# Mutating an antibody Fv against a bacterial CRM domain-containing protein

The target is a CRM domain-containing protein from bacteria: MTGKQKRFLRALASTMPAVVMIGKGGLEDAVIDSARAAITARELIKVKVLNNAPVDPEETFEELADMLGAELVQVIGHNGVLYKAKKDPKIILPR

The starting Fv, with each chain numbered sequentially: VH: QITLKESGPTLVKPTQTLTLTCTVSGFSLTIRNIHWIRQPPGKALEWLGVIRHDGSKDYNAAFMSRLTITKDNSKNQVVLTMNNMDPVDTATYYCARSPQSNRYFNYWGQGTLVTVSS VL: DIQMTQSPSSLSASVGDRVTITCKASQDIDEKLAWYQQKPGKAPKLLIYDADMRRTGVPDRFSGSGYGTDFTFTISSLQPEDIATYFCQQAYELPLTFGQGTKLEIK

The predicted pose of the binder on its target:
Amino acid sequence: MTGKQKRFLRALASTMPAVVMIGKGGLEDAVIDSARAAITARELIKVKVLNNAPVDPEETFEELADMLGAELVQVIGHNGVLYKAKKDPKIILPR
Amino acid sequence: QITLKESGPTLVKPTQTLTLTCTVSGFSLTIRNIHWIRQPPGKALEWLGVIRHDGSKDYNAAFMSRLTITKDNSKNQVVLTMNNMDPVDTATYYCARSPQSNRYFNYWGQGTLVTVSS
Amino acid sequence: DIQMTQSPSSLSASVGDRVTITCKASQDIDEKLAWYQQKPGKAPKLLIYDADMRRTGVPDRFSGSGYGTDFTFTISSLQPEDIATYFCQQAYELPLTFGQGTKLEIK
């Protein structure tokens, strides 16, 4: 993705609530399955690593993105924005 | 705290085999990939190869014939073996960690200088 | 193999200056480029990944941009602690390859 495309997705995500929470258990199977379902349905999701989670947020988002086949678009503190286009994309990226 | 540390001999004679051990702490080798990278004095870094979280491996074709990377998940150790050392192999050798994507090296060992001379 | 060509090979600048380093890939690598800082006798430190993603904890004065073959690394206001060698790395395909580095010195 280009910088222009990432800025577009970041703007789109800026008002979105986190829909996946990563807690004390880290990237356990239930969390990964929830993230997979969410990104498949929405293409663009925000994920939060809770303050009590014993994991590094940025590394956790990198690992989750890899597991989902998604792009990591943004990291701000404990929040990460992930993107994966559907076969028939709902979100149209700028050229 | 995530750490990686290279250990092994610092002087090797031509034709001998180099064995270096990367000892990791603060994470499991079952969830992260470990790469070996070297830097000859005054030159660019060279990627040697990777052993992945699942045990799969890839080597740089330039070194593939004399290079072996193995690991022991229970000992937190990754081992580089490089046969038939030559003076041109003199370099600082690093182990580095990446996420499962094999993209970028977010944690590095301190490096160890290996000198190959008679 | 993808060659990474950095420019310049060395650079001398004053505190407060804007510093720009470029990296050119021998083929299109999308945004799969990282920038590292390496101080003498120390391990490299990842600053920028995916061309423009600043790693958490890296100061705002460091930035990156680019897509395809031409990439730029910028220090907006040079600080004394920024004395180091800087290099790029492509993550598009194996073998992973690095630029030859840019040695940055303070006048």

All structures and binding outcomes here are a computer model's predictions, not measurements.

## Heavy CDR-H1 and light CDR-L2

What happens when the starting design takes heavy R32K/light M53D?

Predicted affinity is higher, and this candidate becomes the incumbent, the design that later mutations build on and are compared with. Heavy R32 forms salt bridges with target E59 and E63, whereas lysine pairs with E62 and D66. Light M53 rests against target V73 and Q74, whereas aspartate pairs with K6 and R10. The pose also shifts, bringing heavy I31 onto target M67 and heavy Q100 to target D66. Better charge matching may explain the gain, but neither mutation can be credited alone.

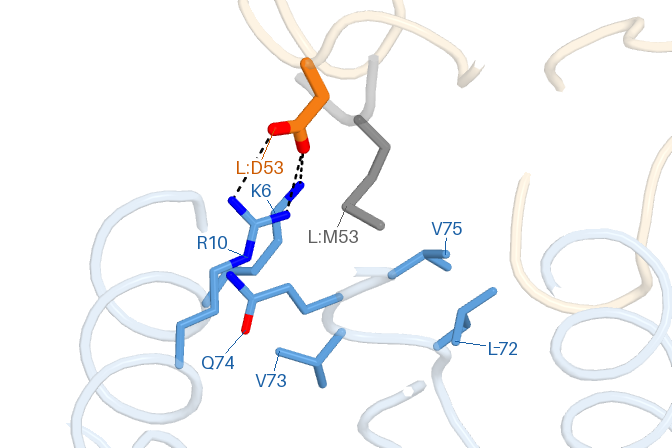
Light M53D is shown with target K6, R10, V73 and Q74, with the old side chain gray, the new one orange and target residues blue. Here and below, any dashes link polar atoms that lie close in one sampled model; some don't hold up in repeat predictions, and the text doesn't count them.

## Heavy CDR-H3 and light CDR-L2

How does heavy Q100H, in CDR-H3, fare?

Predicted affinity is much lower. Histidine still lies against target D66 and hydrogen-bonds to it through its own backbone, but glutamine's bond to the D66 backbone disappears. The ring probably cannot reproduce the flexible amide's geometry.

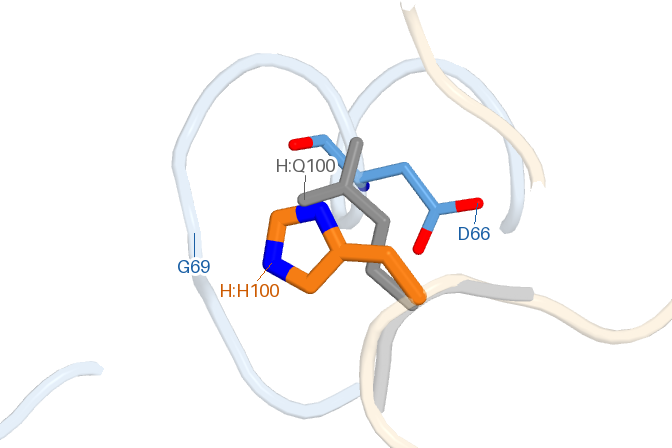
Heavy Q100H is shown with target D66 and G69.

What about heavy N106F, further along that loop?

This candidate has far lower predicted affinity. Asparagine hydrogen-bonds to target E62, while phenylalanine only grazes E58 and E62. A nonpolar ring offers these carboxylates no hydrogen bond, which likely accounts for the loss.

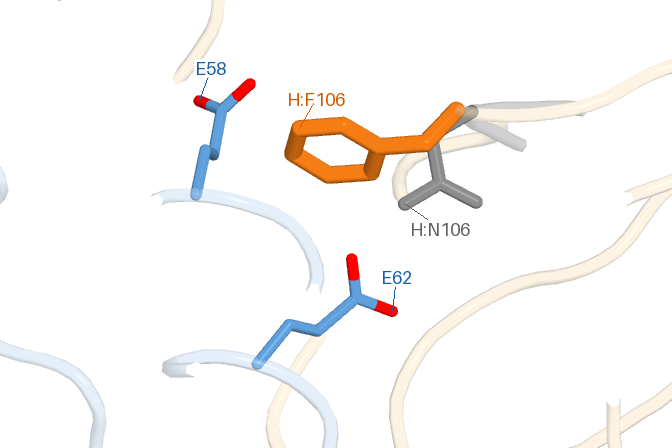
Heavy N106F appears beside target E58 and E62.

What does heavy P99R do in CDR-H3?

It lowers predicted affinity sharply. Arginine keeps proline's contact with target E62 and adds a salt bridge to D66, but heavy K32 loses its bridge to target E62. The new charge may compete with that lysine, and the loop may need proline's rigidity.

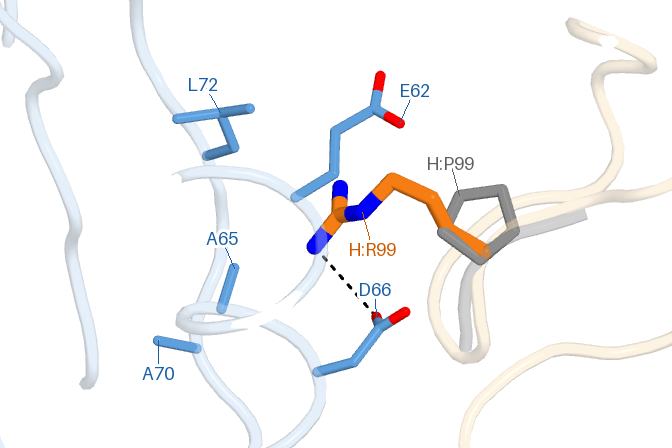
Heavy P99R is drawn with target E62, A65 and D66.

Does light R55N, in CDR-L2, make a difference?

Yes, predicted affinity is much lower. Both side chains merely brush target E58, so local contacts do not explain the result. Elsewhere, heavy Q100 loses its bond to the target D66 backbone, suggesting an indirect effect.

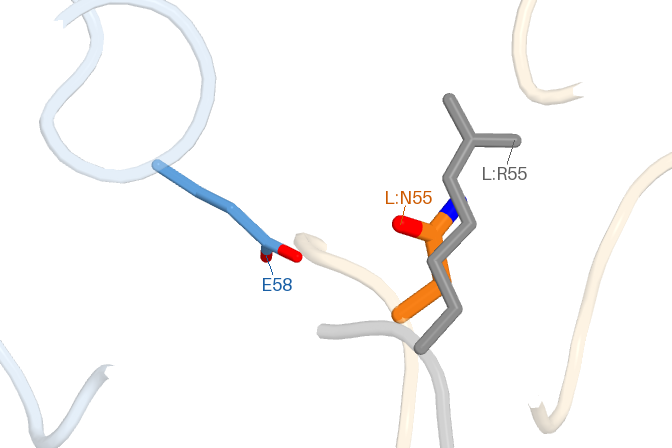
Light R55N is shown near target E58.

How does heavy Q100K compare with the incumbent?

Its predicted affinity is lower. Lysine preserves glutamine's packing and hydrogen bonds with target D66, so the contacts give no clear reason. Despite the neighboring acid, it gains no salt bridge.

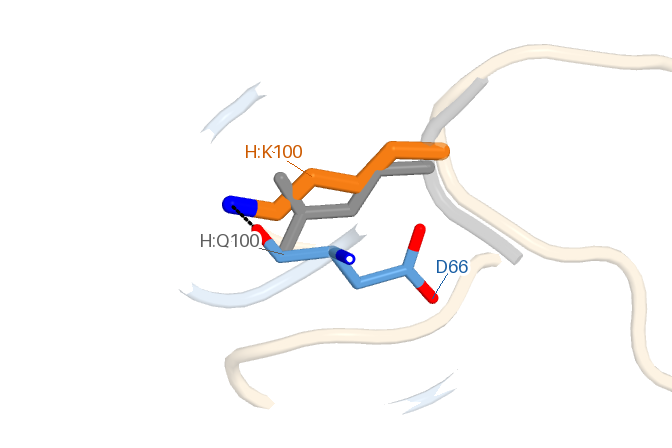
Heavy Q100K appears with target D66.

And heavy Q100R?

Again predicted affinity is lower, although arginine retains the contacts with target D66 and also reaches G69. Histidine, lysine and arginine all trail glutamine, suggesting that its neutral amide suits this site.

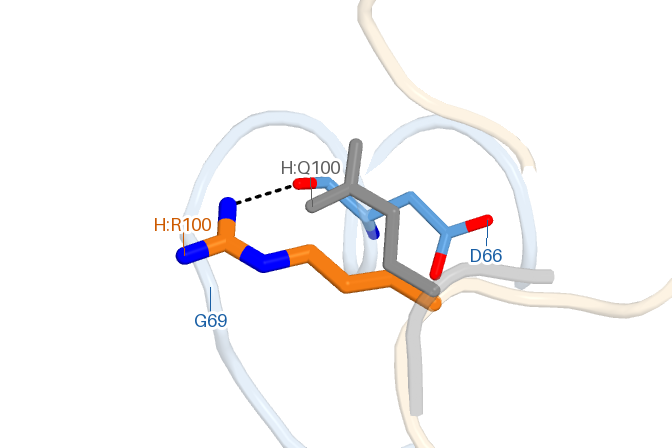
Heavy Q100R is drawn beside target D66 and G69.

What follows from heavy P99Y?

Predicted affinity is far lower. Proline sits against target E62, but the tyrosine candidate cannot be placed reliably, leaving its contacts unknown. As with arginine, replacing proline may disturb the loop's shape.

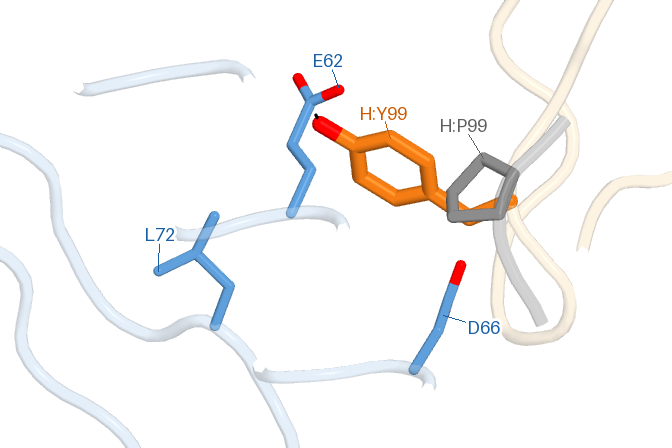
Heavy P99Y is shown with target E62, D66 and L72.

## Heavy position 31 and light position 50

Does heavy I31L, in CDR-H1, change anything?

It gives higher predicted affinity and is carried forward. Isoleucine touches target M67, while leucine touches both M67 and D66. Moving the side chain's branch point seems to improve the fit against this helix while keeping the residue hydrophobic.

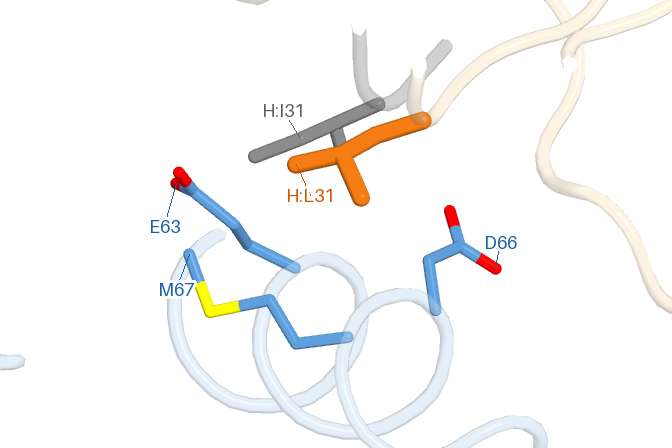
Heavy I31L appears with target E63, D66 and M67.

What is the effect of light D50S, in CDR-L2?

Predicted affinity is higher, making this candidate the new incumbent. Aspartate's salt bridge to target K6 becomes a hydrogen bond from serine, and light E31 now bridges to that lysine, giving up its bond to the target G3 backbone. Light D30 gains contact with target T2 and bonds to the G3 backbone, while heavy L31 loses contact with target D66. Removing an acid from an acid-rich patch may let its neighbors settle more favorably.

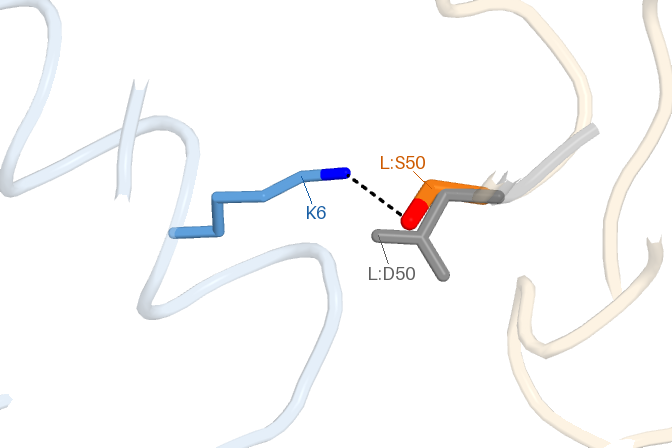
Light D50S is drawn with target K6.

## The heavy loops along the acidic face

How does heavy S101D/Y107R, a pair in CDR-H3, perform?

Predicted affinity ends up much lower. Like serine, aspartate lies against target E71; it adds a bond to the L72 backbone but brings like charges together. Arginine replaces tyrosine's hydrogen bond to target E59 with a salt bridge. Heavy Q100 loses its bond to the target D66 backbone, and light D30 leaves target T2 and G3. Repulsion is a plausible cause, but the mutations' effects cannot be separated.

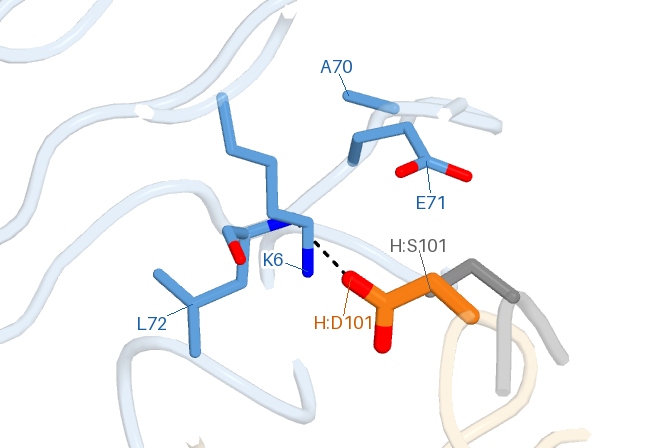
Heavy S101D is shown with target K6, A70, E71 and L72.

What if heavy K32R restores the starting residue?

The reversal leaves predicted affinity far lower. Lysine bridges to target E62 and D66, while the arginine candidate has no dependable pose. Both are positive, so side-chain size and shape probably matter in this incumbent.

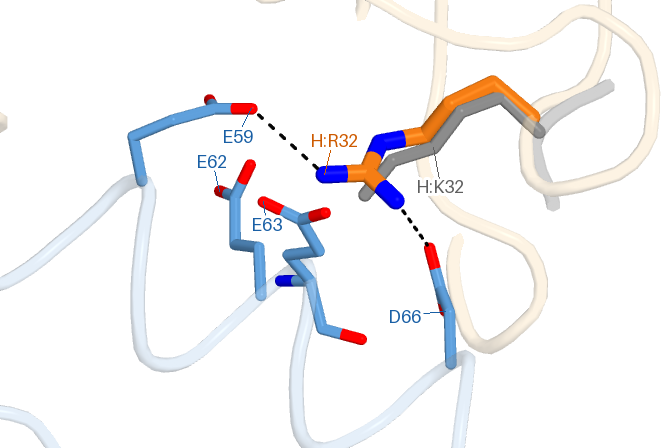
Heavy K32R appears with target E59, E62, E63 and D66.

Where does heavy L31D leave the design?

It has much lower predicted affinity. Leucine rests on target M67, and with aspartate the binding arrangement becomes uncertain. A carboxylate is presumably a poor partner for methionine, especially on an acidic helix.

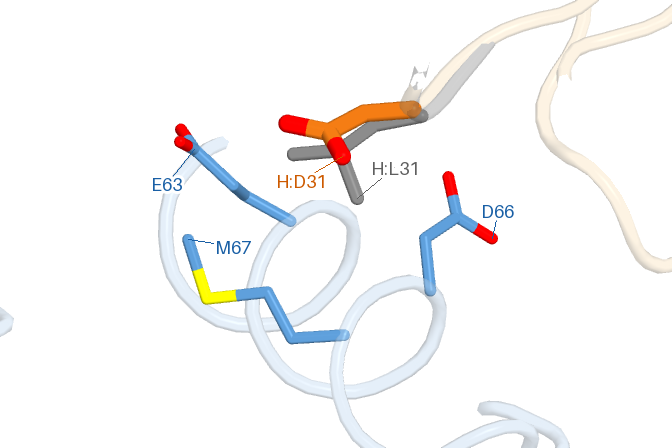
Heavy L31D is overlaid on the earlier design's pose, with target E63, D66 and M67.

What comes of heavy S101A?

Predicted affinity is far lower. Serine sits against target E71, whereas alanine scarcely reaches E71 or D66. Heavy Q100's bond to the target D66 backbone and light D30's contact with target T2 also go. The small, neutral hydroxyl may help seat the loop.

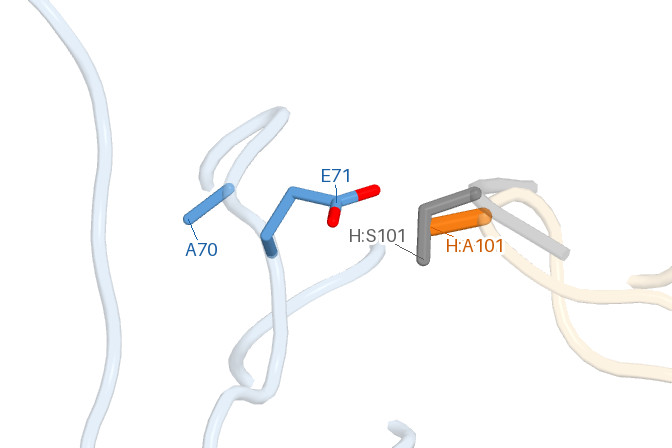
Heavy S101A is drawn near target A70 and E71.

## Heavy and light loops across the site

How does heavy P99G/light D53Q turn out?

The pair lowers predicted affinity greatly. In the incumbent, proline meets target E62 and aspartate bridges to target K6 and R10; the candidate yields no trustworthy pose. Glycine may loosen CDR-H3 and glutamine removes a complementary charge, so either or both could be responsible.

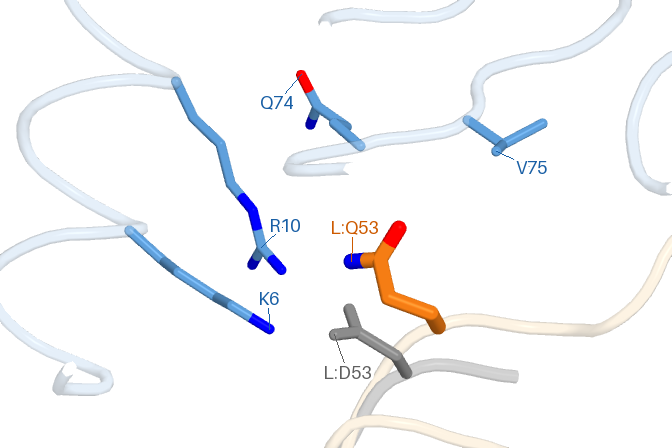
Light D53Q is shown with target K6, R10, Q74 and V75.

What happens with heavy K32Y/light K32T?

This candidate's predicted affinity is much lower. The heavy lysine pairs with target E62 and D66, and the light lysine, in CDR-L1, hydrogen-bonds to the target M1 backbone. With both replaced, the pose is too uncertain to show new contacts.

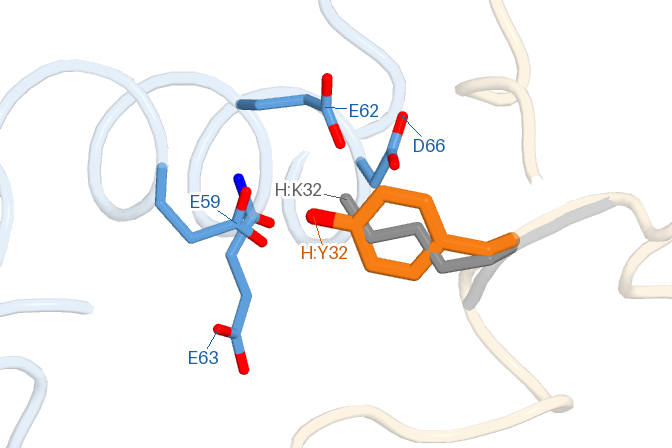
Heavy K32Y is overlaid on the earlier design's pose, with target E59, E62, E63 and D66.

And light K32T by itself?

Predicted affinity is again far lower. The shorter threonine loses lysine's bond to target M1 and makes no lasting contact. Light D30 leaves target T2 and G3, and light E31 trades its salt bridge with target K6 for a bond to the G3 backbone. Lysine's reach seems to anchor CDR-L1. Since this mutation suffices for a large loss, heavy K32Y's own effect remains unknown.

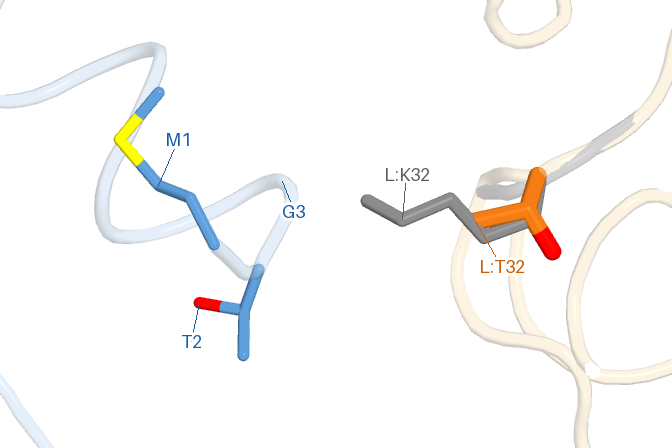
Light K32T appears beside target M1, T2 and G3.

## The whole interface

The best design carries heavy I31L/R32K and light D50S/M53D. Its interface is confidently modelled, and its predicted affinity is much higher than the starting design's.

Its sequence is: VH: QITLKESGPTLVKPTQTLTLTCTVSGFSLTLKNIHWIRQPPGKALEWLGVIRHDGSKDYNAAFMSRLTITKDNSKNQVVLTMNNMDPVDTATYYCARSPQSNRYFNYWGQGTLVTVSS VL: DIQMTQSPSSLSASVGDRVTITCKASQDIDEKLAWYQQKPGKAPKLLIYSADDRRTGVPDRFSGSGYGTDFTFTISSLQPEDIATYFCQQAYELPLTFGQGTKLEIK

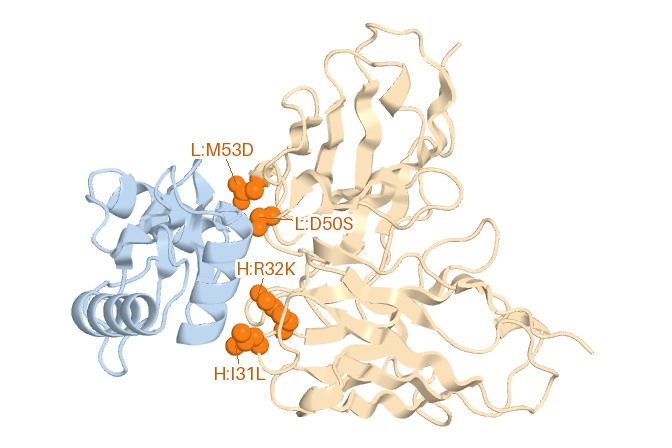
The final complex shows the target in pale blue and the binder in pale orange, with side chains that differ from the start as orange spheres.

What does this target want from a binder?

Along the target's acidic helix, the predictions favor precisely placed positive charges: heavy K32 against E62 and D66, and heavy R97 against E59 and E62. Around them they favor neutral polar residues, with heavy Q100, S101, N106 and Y107 meeting target D66, E71, E62 and E59 respectively, and light T56 meeting target E58. Hydrophobic heavy L31 covers target M67, and rigid heavy P99 sits on target E62.

Near the target's basic N-terminal end, they favor acidic light D53 and E31 and a small, neutral light S50 around target K6, with the aspartate also reaching target R10. Light D30 and the long light K32 hold the target's first residues.

The predictions disfavor extra positive charge at heavy 99 or 100, rings replacing heavy Q100 or N106, loss of heavy P99, arginine at heavy 32, an acid at heavy 31, and shorter residues at light 32 or 55. An added salt bridge does not ensure higher predicted affinity, so check what each mutation does to the contacts around it.